Scientist: The target is an HTH cro/C1-type domain-containing protein from Eubacteriales: MLREIVDELTSIRIKNKITMDELSLRSGVSQKHISNIENHRATPTIETLNKIANGLGVDIQLKISNHIPRNQKEVV

The starting antibody Fv, numbered sequentially along each chain, is: VH: QVQLQQWGAGLLKPSETLSLTCAVYGVSFSGNDYYWIRQPPGKGLEWIGEISKSGTITYNPSLKSRVTISVDTSKNQFSLKLSSVTAADTAVYYCAREDIRIIRMRLVVEIIWGQGTMVTVSS VL: DIQMTQSPSSLSASVGDRVTITCRASQSVLFLLNWYQQKPGKAPKLLIYAASSLESGVPSRFSGSGSGTDFTLTISSLQPEDFATYYCQQSLREPYTFGQGTKLEIK

Here is the predicted structure of the unmutated complex.
């Protein structure tokens, strides 16, 4: 499932003509780490995967977030 | 609507080869993952292997030496072969299709199973 | 292989009860945890994917929570049709292993 989720996110990036450098800027994830994730050379953390998805405007876990305040960003 | 129909011989003798086929209706075969899963009577589920949407075929290491999964895209079908069967291979065998999409910027997952094929390996 | 352990293995409950089933992974599976319902003679039915996402057509009394190694399926008010066996499955890494199942029976 993770590979397929990553491939869907990569397809969205490519279809919208967003470079890895631009996604790096939007997400705060290094371009090198994005490349490793997209090529399945690294397993992202939940936090990293959410950052990449949010940089593309995608919400992977929308129904969970009622109890996690945004100002606790270093906790999870 | 997406449907999976499966068939194959349900009664085997030890050392024979199990052969099952799954046909996919209502969608094109490409762009999705397809699985074989089995369940011994009264027991839990075991993932056998898959054909990924990229066409890569992978197997459970516990079965890798005896299992072959193949695809016939012209027929919208994929198949399972399990060689050298024993009583331990007696199970219901399922095919399944996994669809993973991002729709309206949200993750959507659908998994559809075939009806199952009871395979009995006699003594 | 990632081992998936469900608790309890079986459970007796009454209609209207709140039921909780747990699943523990031997290593982190992130949020990549599915829950299935299986009735006798039927294929498993996906209830929840990605730990907490409710599959289309599944009643809202079903909910999932957790991440990492510890996951929970909750049925808020048990209905007669909910008596079945429930399985968790990790979907992070091949082989995609299942829990041993939890049989939910009428008390």
């Amino acid at each position: 499932m993770l590979r397929e989720i990553v491939d869907e996110l990569t397809s969205i990036r490519i279809k919208n003509k967003i470079t890895m450098d631009e996604l790096s800027l939007r997400s705060g994830v290094s371009q090198k780490h994005i490349s490793n994730i997209e090529n399945h050379r690294a397993t992202p953390t939940i936090e990293t995967l959410n950052k990449i998805a949010n940089g593309l405007g995608v919400d992977i876990q929308l129904k969970i977030s009622n109890h996690i305040p945004r100002n606790q960003k270093e906790v999870v | 609507q997406v449907q999976l129909q499966q068939w194959g011989a349900g009664l085997l003798k030890p050392s024979e080869t199990l052969s099952l086929t799954c046909a996919v209706y209502g969608v094109s075969f490409s762009g999705n993952d397809y699985y074989w899963i089995r369940q011994p009577p009264g027991k839990g589920l075991e993932w056998i292997g898959e054909i990924s949407k990229s066409g890569t075929i992978t197997y459970n290491p516990s079965l890798k030496s005896r299992v072959t999964i193949s695809v016939d895209t012209s027929k919208n079908q994929f198949s399972l072969k399990l060689s050298s069967v024993t009583a331990a291979d007696t199970a219901v065998y399922y095919c399944a299709r996994e669809d993973i999409r991002i729709i309206r910027m949200r993750l959507v997952v659908e998994i559809i199973w075939g009806q199952g094929t009871m395979v009995t390996v006699s003594s | 292989d990632i081992q998936m352990t469900q608790s309890p293995s079986s459970l007796s409950a009454s209609v209207g009860d709140r039921v909780t089933i747990t699943c523990r992974a031997s290593q982190s599976v992130l949020f990549l945890l599915n829950w299935y319902q299986q009735k006798p003679g039927k294929a498993p039915k996906l209830l929840i994917y990605a730990a907490s996402s409710l599959e289309s057509g599944v009643p809202s009394r079903f909910s999932g929570s957790g991440s990492g190694t510890d996951f929970t399926l909750t049925i808020s008010s048990l209905q007669p049709e909910d008596f079945a066996t429930y399985y968790c499955q990790q979907s992070l890494r091949e082989p995609y292993t299942f829990g041993q199942g939890t049989k939910l029976e009428i008390k």

Where do they meet?

Colleague: The site spans the target's N-terminal stretch, Met1 to Ile12, the region from Thr43 to Leu49, and the loop from Gly57 to Leu62. It mixes hydrophobic side chains with acidic ones such as Glu4 and Glu8. Every structure and outcome here is computed, and none is measured.

Scientist: What does heavy I102V + light F31Y + light S52G do?

Colleague: It ranks worse and yields no reliable pose. In the starting design, heavy Ile102 in CDR-H3 lies against target Glu8, Leu9, Ile12 and Val58, and light Phe31 in CDR-L1 against Ile5, Ile46, Leu49 and Ile60. Shortening one and adding a hydroxyl to the other could weaken this hydrophobic packing, but neither is separated from the CDR-L2 glycine.

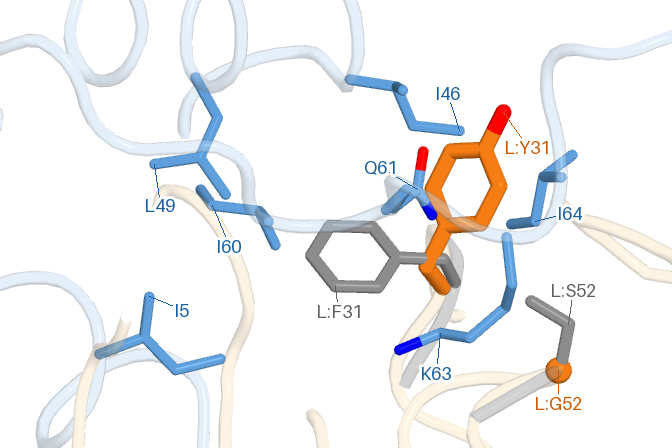
Light F31Y + S52G overlaid on the earlier pose near target Ile46, Ile60 and Lys63, with old side chains gray, new ones orange and target residues blue. Each close-up shows one of several predicted models, with close polar atoms joined by dashes; only those that persist from model to model count as bonds in the text.

Scientist: And heavy L107F, in CDR-H3?

Colleague: The calculation strongly disfavors it. Leucine rests on target Ile5 and Ile60, while the phenylalanine variant cannot be placed reliably. Perhaps a rigid ring is too bulky there.

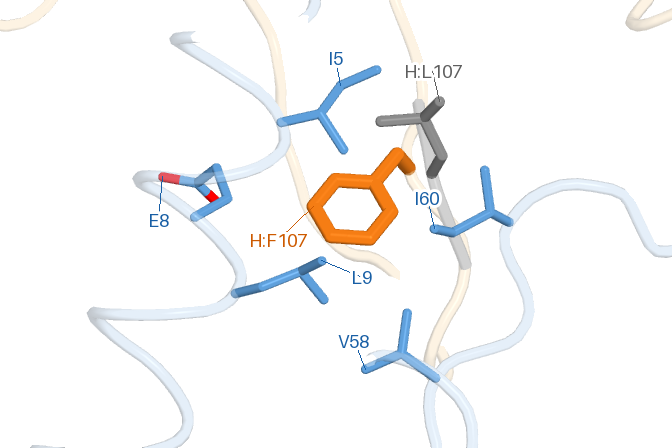
Heavy L107F overlaid on the earlier pose beside target Ile5 and Ile60.

Scientist: How about light A50K, in CDR-L2?

Colleague: Predicted binding is greatly reduced, with no dependable pose. Alanine makes no stable target contact, so lost contacts don't explain it. A long, charged side chain may not fit so near the hydrophobic interface.

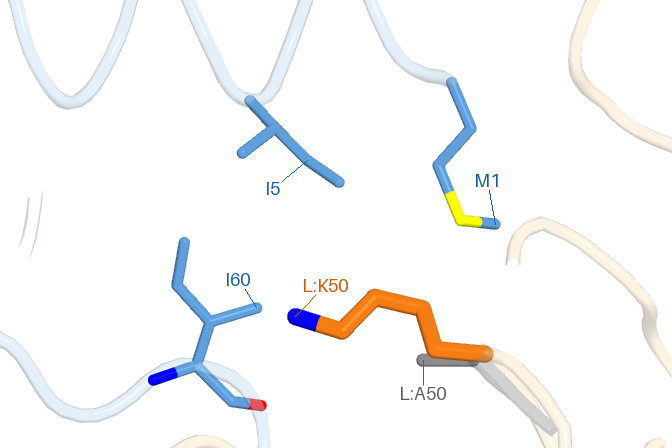
Light A50K overlaid on the earlier pose near target Met1, Ile5 and Ile60.

Scientist: What about heavy L107Y + light F31L + light L32R?

Colleague: It ranks far worse, and its pose is uncertain. This step puts another ring at heavy 107, shrinks light Phe31, and places a charge where light Leu32 covers target Met1 and Leu2. Any of these could contribute. The starting design remains the baseline.

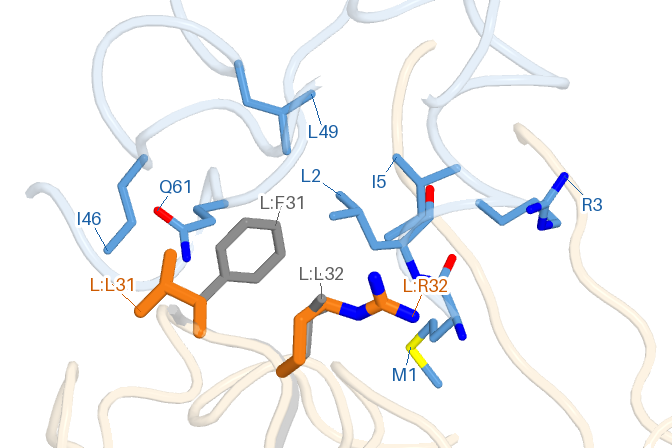
Light L32R + F31L overlaid on the earlier pose near target Met1, Leu2 and Ile46.

Scientist: How does heavy D33N + M105R fare?

Colleague: It is predicted to bind far better and becomes the baseline. In CDR-H1, Asp33 sits close to the like charge of target Glu4, whereas neutral asparagine hydrogen-bonds to it. In CDR-H3, arginine keeps methionine's backbone hydrogen bond with target Asp59 and its contact with Gly57, but gives up Val58. Relieved repulsion is plausible, though the credit cannot be divided.

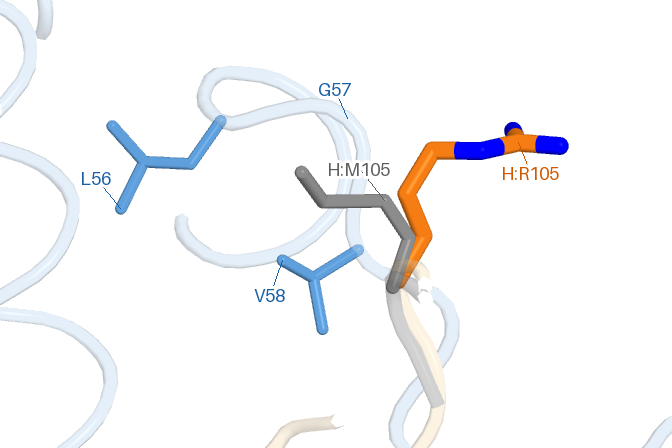
Heavy M105R beside target Leu56, Gly57 and Val58.

Scientist: And heavy K53R, in CDR-H2?

Colleague: The calculation favors it, so it joins the baseline. Lysine already forms a salt bridge with target Glu8. Arginine preserves that and also lies against Glu4 and Glu8. Its broad, positively charged end probably covers this acidic helix face better.

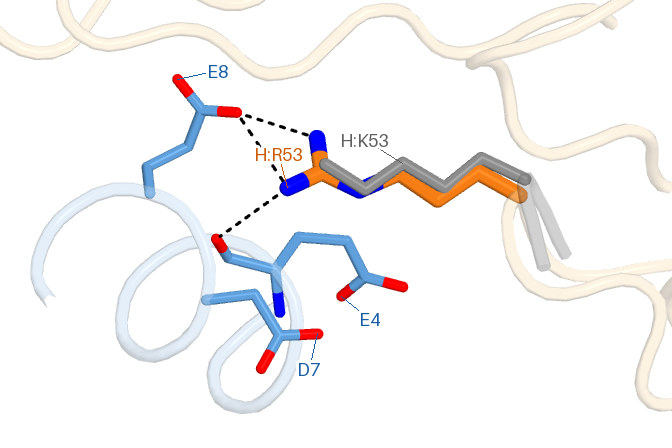
Heavy K53R beside target Glu4, Asp7 and Glu8.

Scientist: What comes of light S91M, in CDR-L3?

Colleague: Predicted binding is essentially unchanged, and serine stays. Both residues touch target Met1 and hydrogen-bond to it backbone to backbone, an interaction that needs no particular side chain.

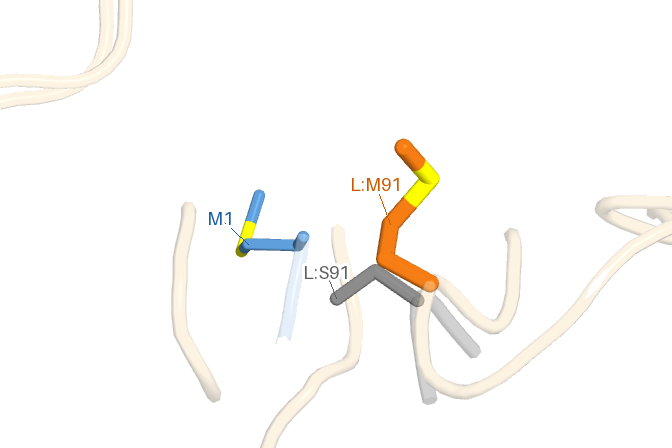
Light S91M beside target Met1.

Scientist: What about heavy I102L + R105Q + R106Y?

Colleague: That is computed to be very unfavorable, with no trustworthy pose. In the baseline, heavy Ile102 has a backbone hydrogen bond to target Glu8 as well as its packing, Arg105 pairs with the Asp59 backbone, and Arg106 only grazes Asp59 and Leu62. Moving the branch at 102 or adding a ring at 106 might disturb CDR-H3, but the cause is unresolved.

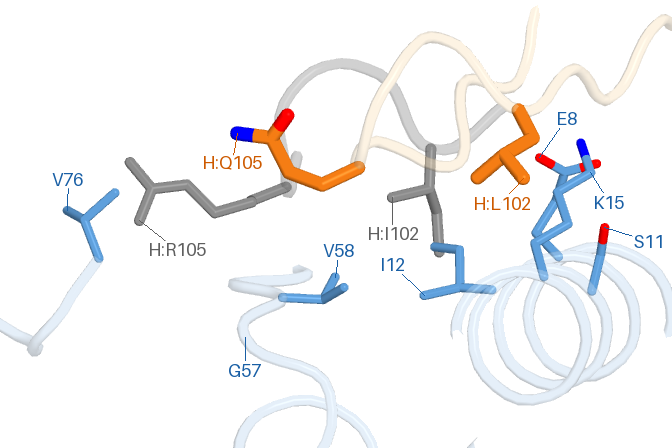
Heavy I102L + R105Q overlaid on the earlier pose near target Glu8, Ile12, Gly57 and Val58.

Scientist: And light L30S, in CDR-L1?

Colleague: It is predicted to bind worse, so leucine stays. Leucine presses against target Ile46, while serine merely brushes Pro44, Thr45 and Ile46. A small polar side chain seems to leave that hydrophobic spot poorly covered.

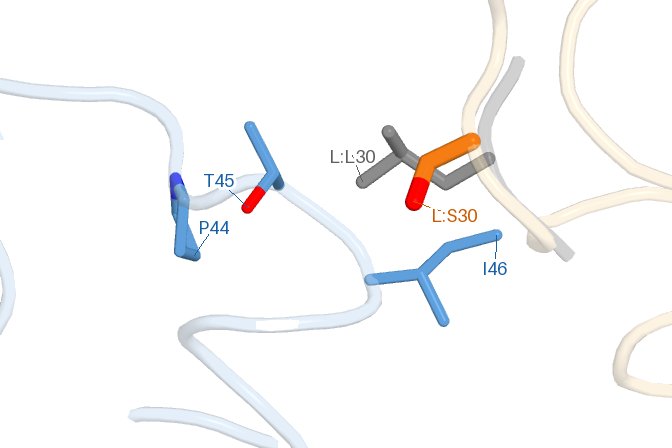
Light L30S beside target Pro44, Thr45 and Ile46.

Scientist: What happens with heavy N33D + heavy E98A + light S91M?

Colleague: Predicted binding is improved, making this the baseline. Heavy 33 trades its hydrogen bond to target Glu4 for the original like-charge pairing, so asparagine is not essential. Heavy Glu98 in CDR-H3 only skims Met1, and alanine makes no lasting contact. Light Met91 keeps the backbone bond to Met1. Elsewhere, light Glu94 gains a salt bridge with target Arg3, and light Tyr96 a hydrogen bond to the Met1 backbone.

Glu98 lies near target Glu4 in the starting design, so removing its charge may make Asp33 easier to accommodate. That is an inference, since E98A never appears alone.

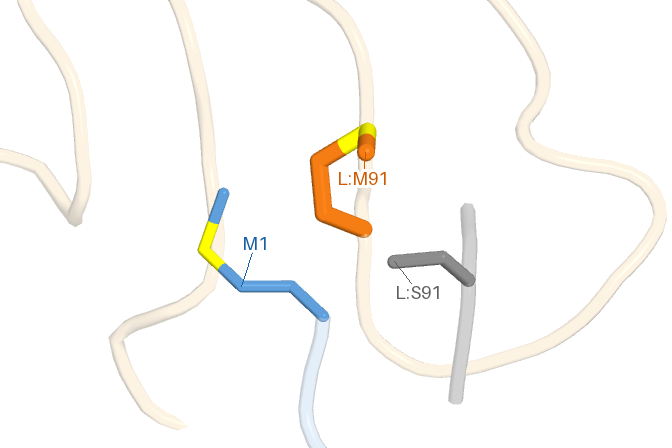
Light S91M beside target Met1.

Scientist: What does heavy R105Q do by itself?

Colleague: It ranks about the same, and arginine is retained. Glutamine loses the hydrogen bond that arginine now makes to the target Gly57 backbone, but still touches Gly57 and pairs with the Asp59 backbone. The positive charge looks dispensable. This also suggests that the earlier triple mutation containing R105Q suffered mainly from its other changes.

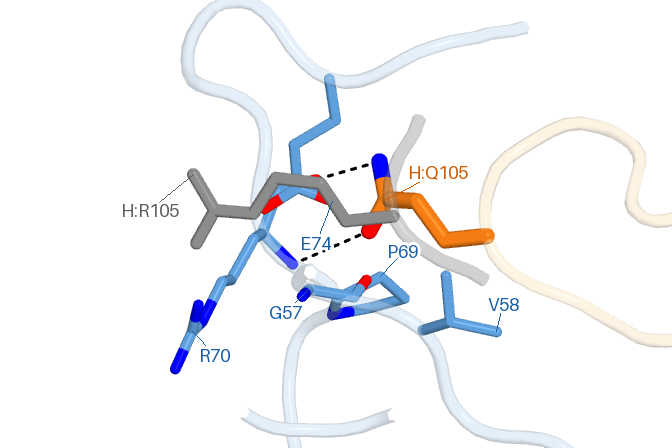
Heavy R105Q with target Gly57, Val58 and Arg70.

Scientist: How about heavy R53V + light M91Y?

Colleague: The pair is strongly disfavored by the calculation. Valine loses arginine's salt bridge with target Glu8 and its hydrogen bond to the Glu4 backbone, hardly reaching Glu4 at all. Tyrosine still touches Met1 but loses the backbone bond. The pose moves, and light Glu94 parts from target Arg3. Either mutation could be responsible.

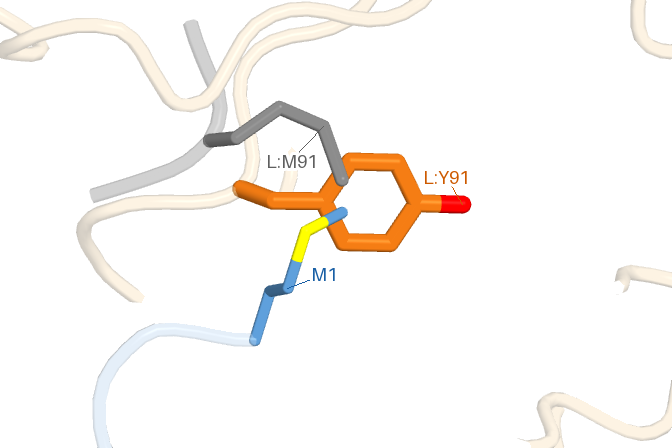
Light M91Y beside target Met1.

Scientist: And light E94L, in CDR-L3?

Colleague: The calculation is about neutral, so glutamate stays. Leucine gives up the salt bridge with target Arg3 and finds no regular partner. Heavy Glu50 also no longer sits close to target Glu4. Either the bridge is worth little or the reduced repulsion offsets its loss.

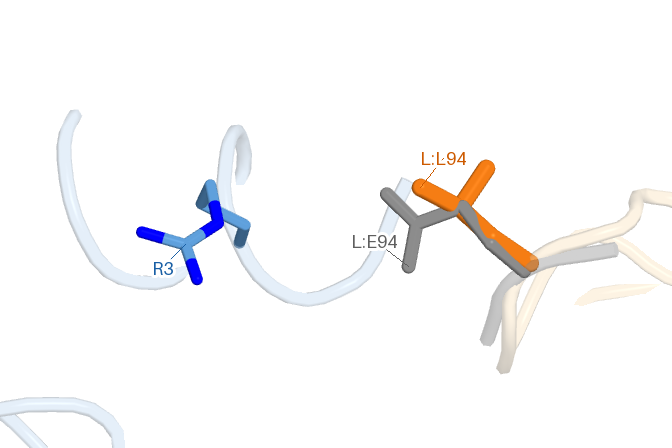
Light E94L beside target Arg3.

Scientist: What about light N34T + S53P?

Colleague: Predicted binding is virtually unchanged, and the baseline stands. At light 34 in CDR-L1, both asparagine and threonine only graze target Met1. At light 53 in CDR-L2, neither serine nor proline holds a target contact. There seems to be little to gain or lose from these swaps.

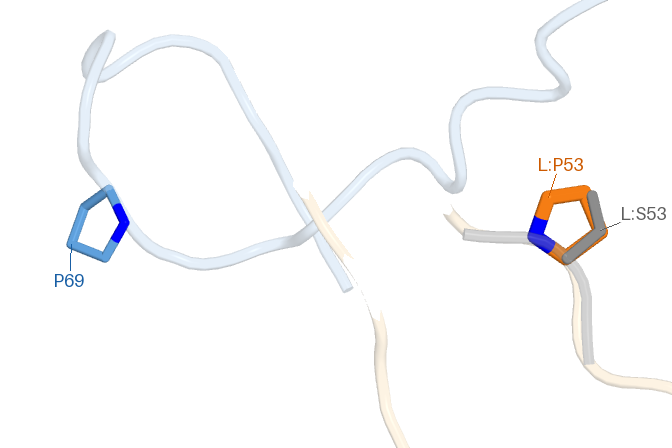
Light S53P with target Pro69.

Scientist: And light L32W + N34Y?

Colleague: It ranks far worse, with no convincing pose. Light Leu32 sits against target Met1 and Leu2, and light Asn34 is just within reach of Met1. Large rings at both positions may crowd the target's N-terminus, though their effects aren't separated.

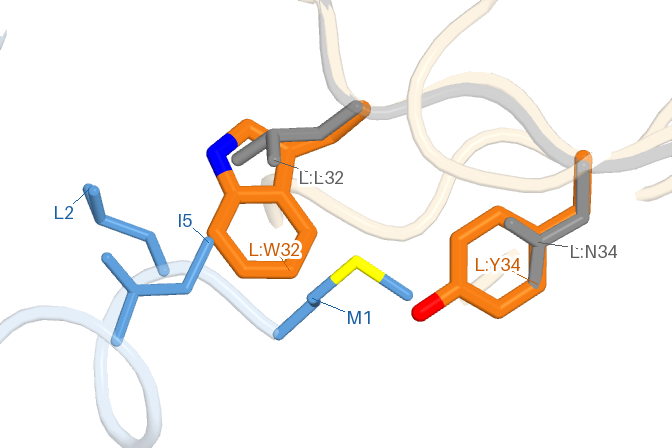
Light L32W + N34Y overlaid on the earlier pose near target Met1, Leu2 and Ile5.

Scientist: Which design comes out best overall?

Colleague: The one carrying heavy K53R + E98A + M105R and light S91M, with heavy 33 back at aspartate. It is predicted to bind far better than the start, with a confidently modelled interface. Its sequence is: VH: QVQLQQWGAGLLKPSETLSLTCAVYGVSFSGNDYYWIRQPPGKGLEWIGEISRSGTITYNPSLKSRVTISVDTSKNQFSLKLSSVTAADTAVYYCARADIRIIRRRLVVEIIWGQGTMVTVSS VL: DIQMTQSPSSLSASVGDRVTITCRASQSVLFLLNWYQQKPGKAPKLLIYAASSLESGVPSRFSGSGSGTDFTLTISSLQPEDFATYYCQQMLREPYTFGQGTKLEIK

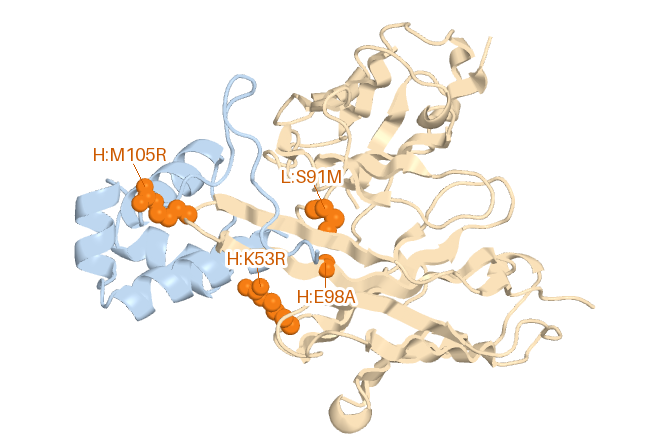
The final complex, with the target pale blue, the binder pale orange and side chains that differ from the start as orange spheres.

Scientist: So what does this target want from a binder?

Colleague: The predictions favor keeping the hydrophobic contacts close to their original shapes. Heavy Leu107 covers target Ile5 and Ile60, and light Leu30 covers Ile46. Heavy Ile102 sits on Leu9, Ile12 and Val58, light Phe31 on Ile46, Leu49 and Ile60, and light Leu32 on Met1 and Leu2, although these three change only in combinations.

Against target Glu4 and Glu8, they favor arginine at heavy 53 and apparently fewer acidic neighbors, as with alanine at heavy 98. Heavy 105 and light 91 supply backbone hydrogen bonds to target Asp59 and Met1, accepting arginine or glutamine and serine or methionine, respectively. The light Glu94 salt bridge appears optional.

They argue against a ring at heavy 107, lysine at light 50 and serine at light 30. With less certainty, they also disfavor bulky aromatics at light 32, 34 and 91, around the target's N-terminus.